Interviewer: The target is an N-acetyltransferase from Alistipes sp., possibly a single domain of it, and the binder is a 94-residue minibinder.
Target sequence: MAKHNVKNNRDEERYEMEVDGELAVIEYDFPQEGVIVLTHTFVPEHLEGRGLGSELVEAVLGDIRDQGWKMVPQCGFVAHYVQRHPQWEELLYNEVTVE
Starting design: RAALELSREAEIVGDIMDRLARGELIEGFSAEDLERFLAMSPAEQERVLVELAERYARENGLSPDEYRRIAAEYGRVLRNSAVFEARRQLARLQ

Structure prediction before any mutation:
Amino acid sequence: MAKHNVKNNRDEERYEMEVDGELAVIEYDFPQEGVIVLTHTFVPEHLEGRGLGSELVEAVLGDIRDQGWKMVPQCGFVAHYVQRHPQWEELLYNEVTVE
Amino acid sequence: RAALELSREAEIVGDIMDRLARGELIEGFSAEDLERFLAMSPAEQERVLVELAERYARENGLSPDEYRRIAAEYGRVLRNSAVFEARRQLARLQ
Repeated sequence: MAKHNVKNNRDEERYEMEVDGELAVIEYDFPQEGVIVLTHTFVPEHLEGRGLGSELVEAVLGDIRDQGWKMVPQCGFVAHYVQRHPQWEELLYNEVTVE
Repeated sequence: RAALELSREAEIVGDIMDRLARGELIEGFSAEDLERFLAMSPAEQERVLVELAERYARENGLSPDEYRRIAAEYGRVLRNSAVFEARRQLARLQ
């Protein structure tokens, strides 16, 4: 289970997870209603290797699903994560079939 | 070691995505080129993206073989972004 809260900072257009006083973030743009474009992932260097990037991505993808949005992952970390966890492919923009 | 290999894949696909997001991977496409791309099957779209990524790597002194392999492996996610960008660019030309 995620041990850290992830919040959507809409003013800064990024998801944030605070760990040990530092932020791990996924930045985004929202170019049209219902479509979120994930543009950058940043995890502070000394937090790397602790699975925090995966924890952040899981929480973000979960929120996108709960909001009913579709996503365009334009950053390598999220693209890599989706490749390795195909259950999230249904969120990809490009009219994946509706359940 | 496994973490290092994951980081490299993420770095390469990230570089390709960055080119797509900036419109640079499909720079110079006419409206007809964009329409043709959007009409292609998913498999053909993925093959076009592999070729574009390989060419980008060659032109920039990067590893064409690695870029080709990663672009093929991440084909669905890259196609998703490329289709989004192609539609956006086509709308601007019309």
How does the starting design sit on the target?

Designer: It lays two helices, its first and fourth, across a mostly apolar patch with polar edges. In helix 4, Tyr74 packs on the target's Ala79, His80 and Gln83, Arg76 forms a salt bridge with the target's Glu89, and Phe84 packs on the target's Val37, Val72 and Tyr93. Asn80 sits between them, against the target's Leu92. Helix 1 adds smaller contacts through Ala10, Val13, Met17 and Ala21. All of this is modelled: whether a change helps or hurts binding is a computed verdict, drawn from how well a structure prediction model rates the interface, and nothing here is measured.

Interviewer: Take A21G+S81V first. Ala21 is in helix 1 and Ser81 in helix 4, both near the target's Gln74. What happens?

Designer: This design is expected to bind about as well as the starting one, which stays the running best. Gly21 only grazes the target's Gln74, where Ala21 packed on it. Val81 packs on the target's Val72, Pro73 and Gln74, which Ser81 hardly reached. Perhaps the apolar gain at 81 offsets the loss in helix 1.

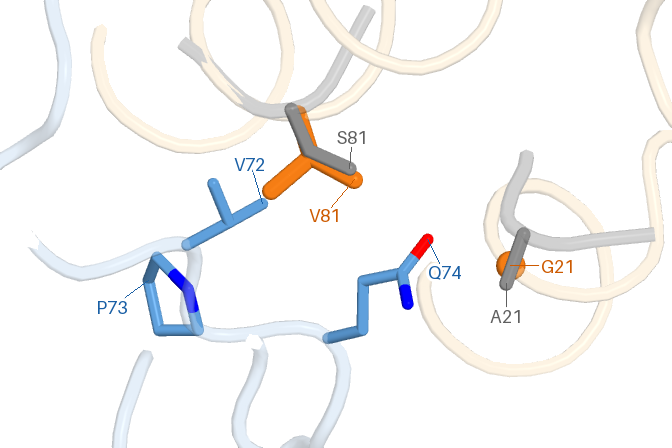
A21G+S81V beside the target's Val72, Pro73 and Gln74, with old side chains gray, new ones orange and target residues blue. The close-ups each come from a single predicted structure, whose polar contacts are dashed; the text follows the consensus of the predictions, so the two can differ.

Interviewer: Next is V13T+Y74G, one substitution in each contacting helix.

Designer: It is expected to be a weaker binder, so neither substitution is kept. Val13 packs on the target's Gly76 and Ala79, while Thr13 makes only marginal contact there. Tyr74 loses its whole side chain, and with it the packing on Ala79, His80 and Gln83 and a hydrogen bond to His80. Losing that aromatic surface probably costs something, but the pair can't be separated.

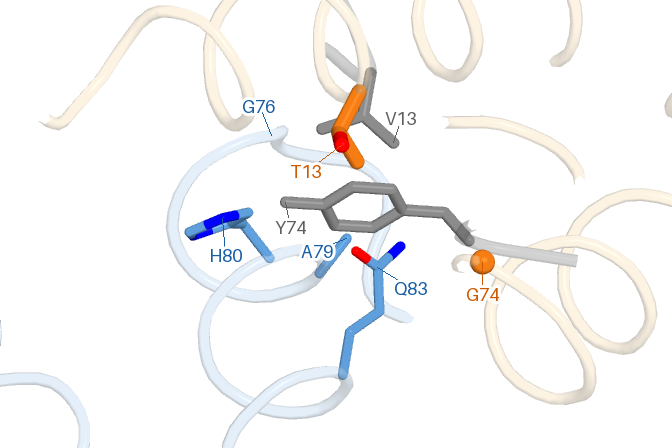
V13T+Y74G at the target's Gly76, Ala79, His80 and Gln83.

Interviewer: Then L6V+N80Q. Leu6 is in helix 1 with no steady target contact, and Asn80 is in the middle of helix 4.

Designer: The prediction is a weaker binder, and the starting design remains the running best. Asn80 packs on the target's Leu92 and hydrogen-bonds to the backbone of Tyr93. Gln80 still packs on Leu92, adds Asn94, and bonds to Glu95 instead. Val6 gains packing on the target's Phe77. Contacts are exchanged rather than lost, so they don't explain the result.

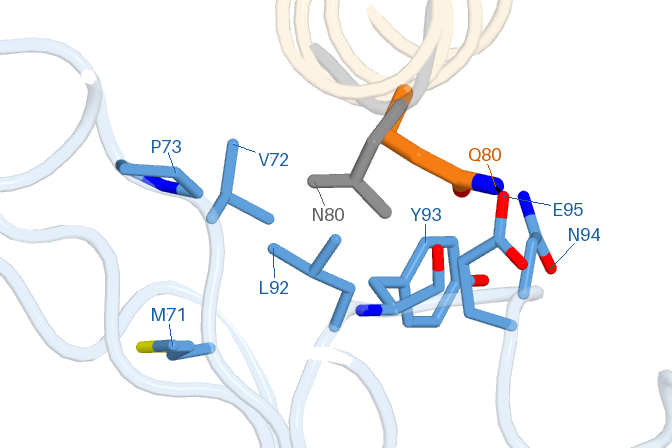
N80Q among the target's Leu92, Tyr93, Asn94 and Glu95.

Interviewer: What about N80A+S81Q, which shortens one helix 4 side chain and lengthens its neighbor?

Designer: This one is expected to be a stronger binder. It becomes the running best, and both substitutions carry forward. Ala80 gives up the hydrogen bond to Tyr93's backbone but packs on both Leu92 and Tyr93. Gln81 packs on the target's Val72 and hydrogen-bonds to Gln74, where Ser81 made only slight contact. One plausible reading is that a small apolar residue suits the surface under 80 while a polar one suits Gln74, though the two arrive together.

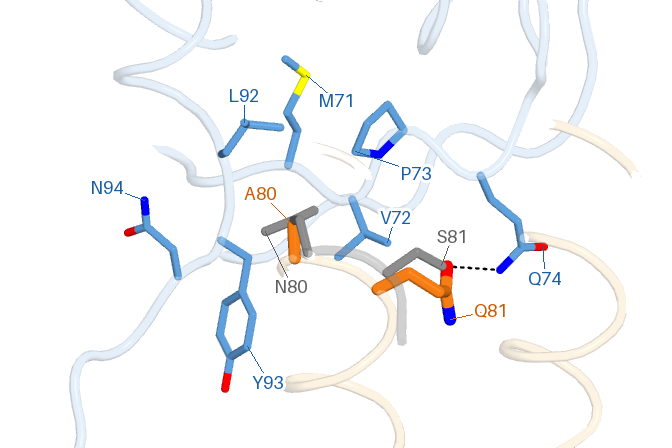
N80A+S81Q by the target's Val72, Gln74, Leu92 and Tyr93.

Interviewer: With those in place, consider A10N+Y74Q, in helices 1 and 4.

Designer: A much weaker binder is expected, and the running best is unchanged. Ala10 packs on the target's His80, whereas Asn10 packs on Gly76. Gln74 keeps Ala79 and gains a hydrogen bond to Gln83, but no longer packs on His80. Contacts from Val13 and Ala21 also disappear. The new hydrogen bond apparently doesn't make up for the missing aromatic ring, although A10N may share the blame.

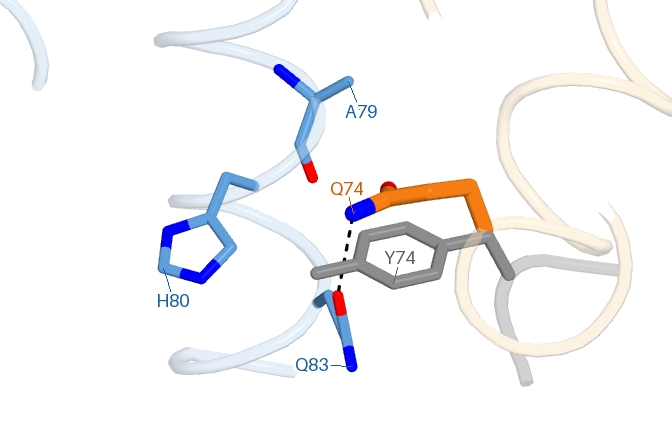
Y74Q facing the target's Ala79, His80 and Gln83.

Interviewer: Now A43E+F84Y: a helix 3 residue away from the target, and the large aromatic of helix 4.

Designer: Together they are expected to make a weaker binder, so Phe84 and Ala43 stay. Position 43 has no steady target contact before or after. Phe84 packs on the target's Pro31, Val35, Val37, Val72 and Tyr93, and Tyr84 keeps all of these but Val35. The added hydroxyl may be unwelcome in such an apolar pocket.

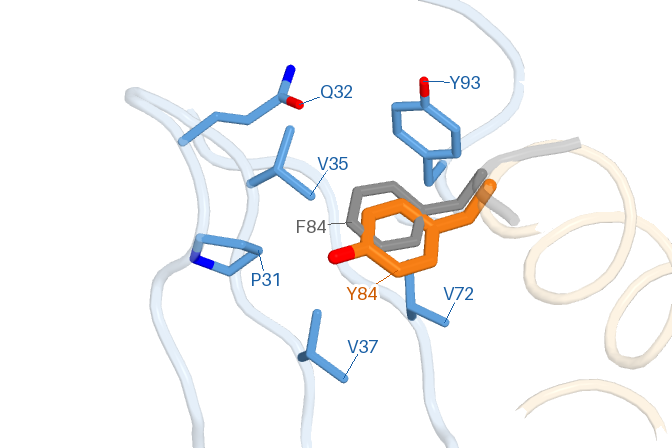
F84Y in the pocket formed by the target's Pro31, Val35, Val37, Val72 and Tyr93.

Interviewer: How does A2H+Y74D compare? Ala2 is at the start of helix 1.

Designer: It is expected to be a weaker binder, and it is set aside. His2 looks productive: Ala2 packs on the target's Pro44, while His2 packs on Glu45 and hydrogen-bonds to Glu48. Asp74, however, keeps only Gln83 of Tyr74's three packing partners. Replacing an aromatic ring with a short charged group likely outweighs the gain at the helix end.

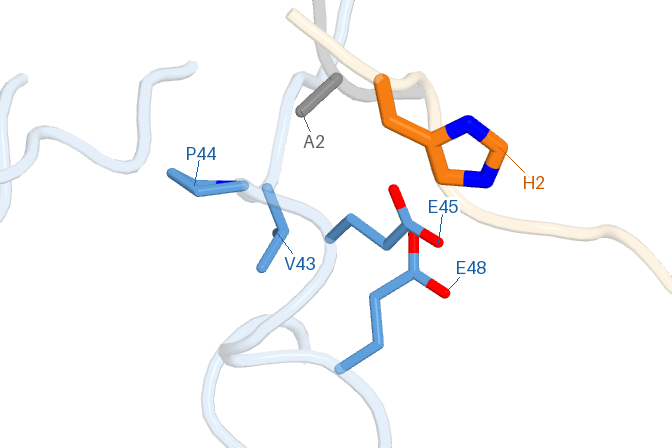
A2H near the target's Pro44, Glu45 and Glu48.

Interviewer: L38F+A80K puts a larger aromatic in helix 2 and a long, charged side chain at position 80.

Designer: The expected result is a much weaker binder, so the running best holds. Leu38 has no steady target contact, and Ala80 packs on the target's Leu92 and Tyr93. In the new design neither residue can be placed with confidence. A lysine charge may fit poorly against that apolar surface, but this design alone can't say which substitution matters.

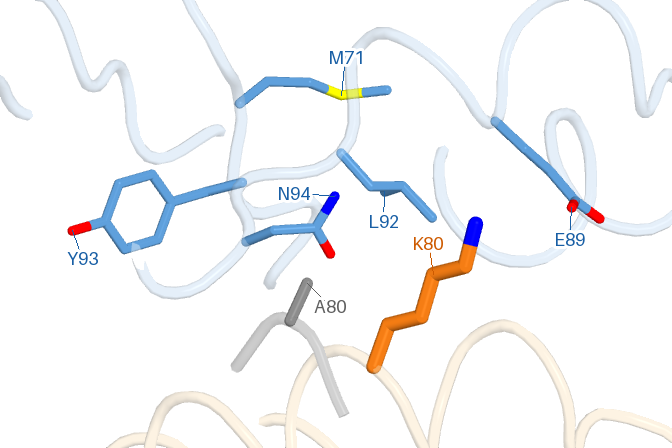
A80K and the target's Leu92, Tyr93 and Asn94.

Interviewer: L38F returns here with a different partner, A2M.

Designer: Predicted binding is about the same as the running best, which stays as it is. Met2 packs on the target's Pro44 just as Ala2 does, and Phe38 makes no steady contact. The comparison is useful: L38F is tolerated in this company, so suspicion for the previous design shifts towards A80K.

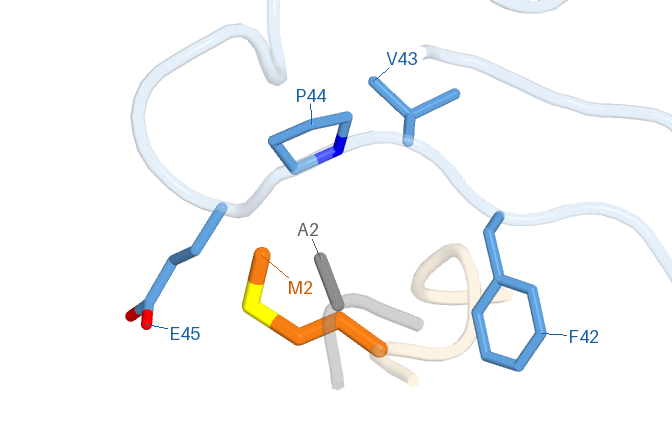
A2M at the target's Phe42, Val43, Pro44 and Glu45.

Interviewer: R79D+F84K changes charge at two helix 4 positions. What does that do?

Designer: It is expected to be a much weaker binder and isn't adopted. Arg79 only brushes the target's Asn94 and Glu95, while Phe84 fills the apolar pocket. Neither replacement has a reliable modelled position. Putting a charged lysine where a buried aromatic sat is the likelier problem, though Asp79 would also face the acidic Glu95.

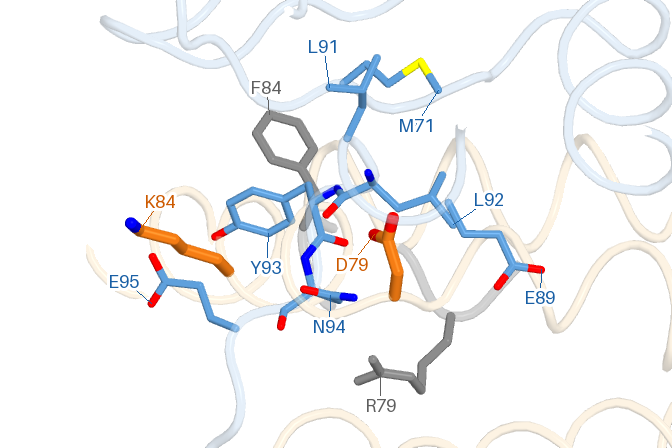
F84K+R79D laid onto the earlier design's pose, near the target's Leu92, Tyr93, Asn94 and Glu95.

Interviewer: At the other end of the binder, R1E+E9I changes the first residue and one in helix 1.

Designer: A weaker binder is expected, and both original residues remain. Arg1 packs on the target's Phe42 and Glu9 lightly touches His80, but Glu1 and Ile9 have no steady contact. Val13 also stops packing on Ala79. The lost contacts fit the prediction without showing which substitution is responsible.

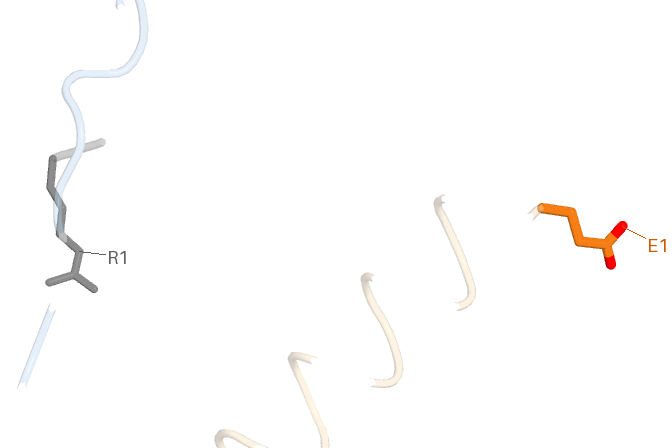
R1E with the old binder laid onto the new pose, where no target residue is close enough to be drawn.

Interviewer: R79N+A80V is a milder pair: a polar residue for arginine, and a slightly larger apolar one for alanine.

Designer: Even so, it is expected to be a weaker binder, and Ala80 and Arg79 are retained. Asn79 loses the faint contact with Asn94 and Glu95. Val80 keeps Leu92 and Tyr93 and adds Val72, yet Val83 no longer packs on Tyr93 and Phe84 drops Val35. Extra bulk at 80 may be crowding its neighbors.

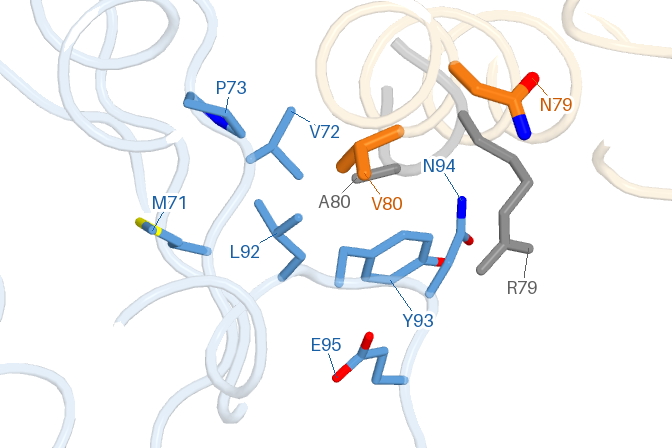
A80V+R79N beside the target's Val72, Leu92, Tyr93, Asn94 and Glu95.

Interviewer: E73S+R79S places two small polar residues in helix 4.

Designer: This design is expected to be a stronger binder, and it takes over as the running best with both serines carried forward. Glu73 hydrogen-bonds to the target's Gln83 through its backbone, and Ser73 does so through its side chain. Ser79 just grazes Asn94. The binder also shifts: Met17 now packs on Cys75 and Ala79, and Val77 on Pro73, while Gln81 loses its hydrogen bond to Gln74. The shift may matter more than either serine, and credit can't be divided.

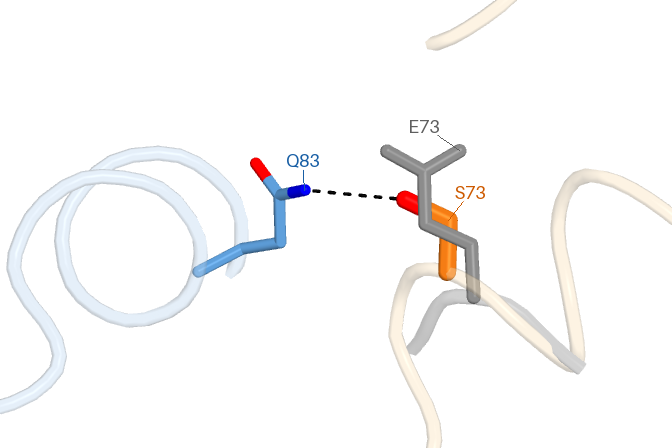
E73S at the target's Gln83.

Interviewer: From there, A80I+V83I enlarges two apolar residues on helix 4.

Designer: It is expected to be a much weaker binder, so neither isoleucine stays. Ile80 keeps Leu92 and Tyr93 but loses Asn94, and Ile83 loses the packing on Tyr93 that Val83 has. The pose moves again, taking Met17 off Cys75 and Ala79. Added size seems poorly accommodated here, even when it is apolar.

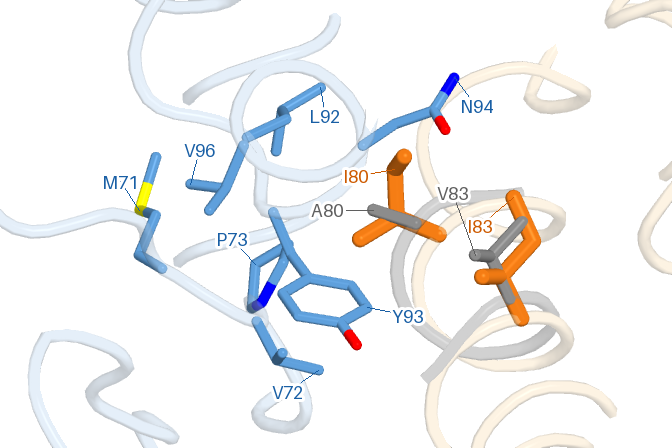
A80I+V83I against the target's Val72, Leu92, Tyr93 and Asn94.

Interviewer: What of D18R+R87Q? Asp18 is in helix 1 without steady contact, and Arg87 is late in helix 4.

Designer: A much weaker binder is predicted, and the running best stands. Arg87 packs on the target's Tyr93. Gln87 does too, while adding a hydrogen bond to Tyr93 and packing on Glu95. Met17 loses Cys75 and Ala79. The local contacts at 87 look richer, so they don't explain the drop.

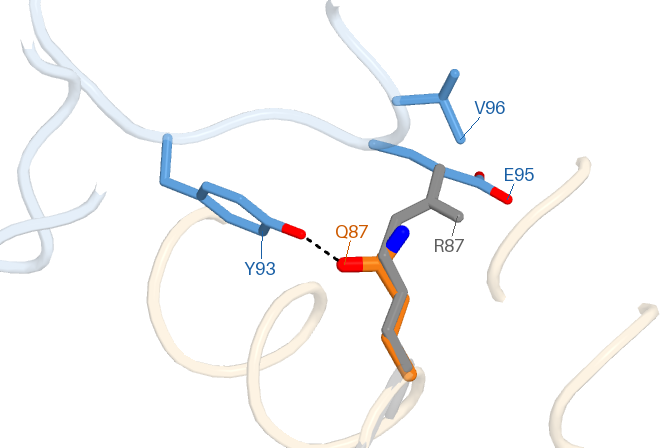
R87Q, from the design with D18R, by the target's Tyr93 and Glu95.

Interviewer: R87Q comes again with D65E, a conservative change in helix 4.

Designer: Once more, the design is expected to be a much weaker binder and isn't kept. Position 65 makes no steady target contact either way, and Gln87 again packs on and hydrogen-bonds to Tyr93. With R87Q common to both designs, it is the natural suspect. Losing arginine's positive charge could be part of it, but the contacts don't settle that.

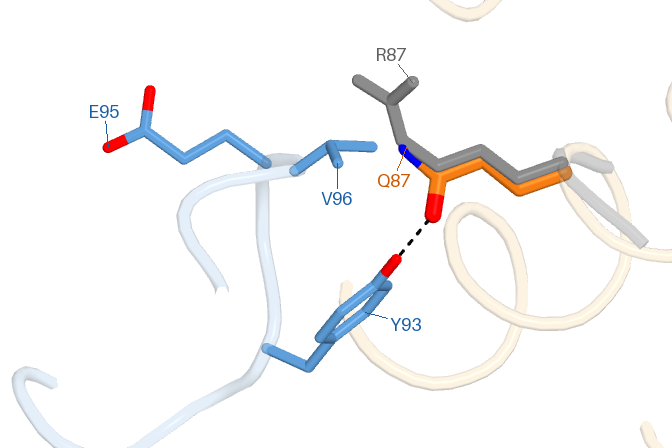
R87Q, from the design with D65E, by the target's Tyr93 and Glu95.

Interviewer: D15N+I70E touches helices 1 and 4 at positions without steady target contact. Does it matter?

Designer: It does in the prediction: a weaker binder is expected, and both substitutions are dropped. No contact at either position changes, so the interface offers no explanation. A charge replacing apolar Ile70 might disturb the binder's own packing, but that is only a guess.

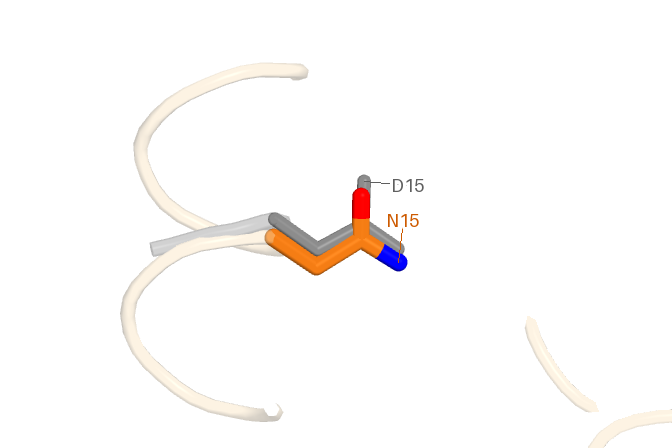
D15N in helix 1, with no target residue close enough to be drawn.

Interviewer: A21G is back, now with F84M, which swaps the aromatic for a flexible apolar side chain.

Designer: It is expected to be a much weaker binder, leaving the running best in place. Met84 touches the same five target residues as Phe84, and position 21 barely meets Gln74 in either version. Met17 does lose Cys75 and Ala79. Perhaps a flexible chain fills the pocket less well than a rigid ring, though A21G can't be cleared.

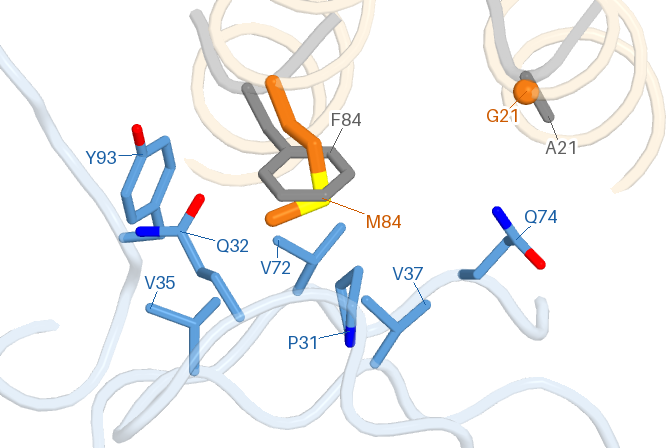
F84M+A21G among the target's Pro31, Val35, Val37, Val72, Gln74 and Tyr93.

Interviewer: And R76M+A80K, which removes one positive charge from helix 4 and adds another?

Designer: This is expected to be a much weaker binder, and it isn't carried forward. Arg76 packs on and forms a salt bridge with the target's Glu89, which methionine cannot do. Ala80 packs on Leu92, Tyr93 and Asn94. Neither new side chain is positioned confidently, so the loss could come from either or both.

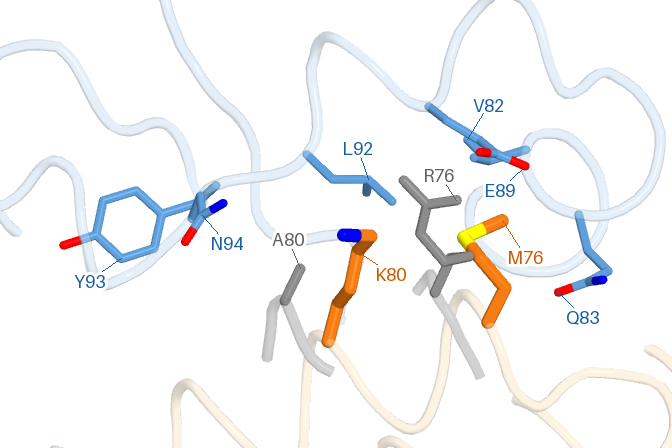
R76M+A80K near the target's Glu89, Leu92, Tyr93 and Asn94.

Interviewer: Which design ends up as the overall best?

Designer: The one carrying N80A, S81Q, E73S and R79S, which is expected to be a stronger binder than the starting design.
Final design: RAALELSREAEIVGDIMDRLARGELIEGFSAEDLERFLAMSPAEQERVLVELAERYARENGLSPDEYRRIAASYGRVLSAQAVFEARRQLARLQ

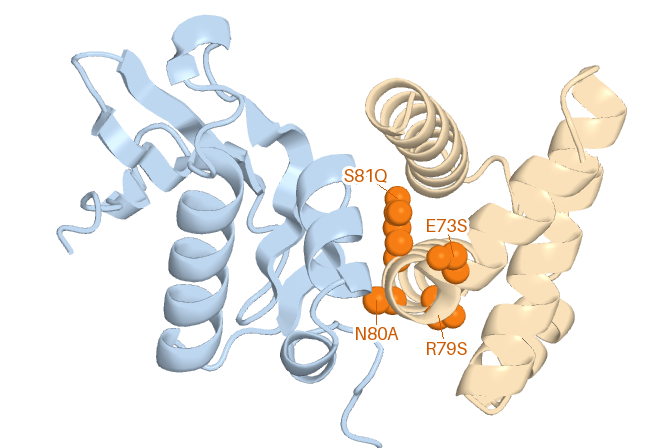
The whole final complex, with the target pale blue, the binder pale orange and the side chains that differ from the start as orange spheres.

Interviewer: So what does this target want from a binder?

Designer: The predictions favor a helix that is apolar at its center and polar at chosen edges. Position 84 wants phenylalanine for the pocket around Val37, Val72 and Tyr93; tyrosine, lysine and methionine all appear in weaker designs. Position 74 wants tyrosine against Ala79, His80 and Gln83, since designs with glycine, glutamine or aspartate there fare worse. Position 80 favors alanine: those with glutamine, valine, isoleucine or lysine all fall behind. Each of these changes came with a partner, so the patterns are suggestive rather than proven.

Around that core, Arg87 looks worth keeping, as both designs with glutamine there are much weaker. Arg76 has a clear charge partner in Glu89, though its one replacement came alongside A80K. Serine at 73 and 79 and glutamine at 81 belong to the best design, but their separate shares are unknown. Val77 packs on Pro73, Ala79, Val82 and Leu92 and is never varied, so its importance is inferred from contacts alone. In helix 1, Met17 supports the final pose by packing on Gln74, Cys75 and Ala79.

What to avoid is charge in the apolar pocket, extra bulk at 80, and trading tyrosine 74 for a small or polar residue. A new hydrogen bond isn't enough by itself: several weaker designs gain one.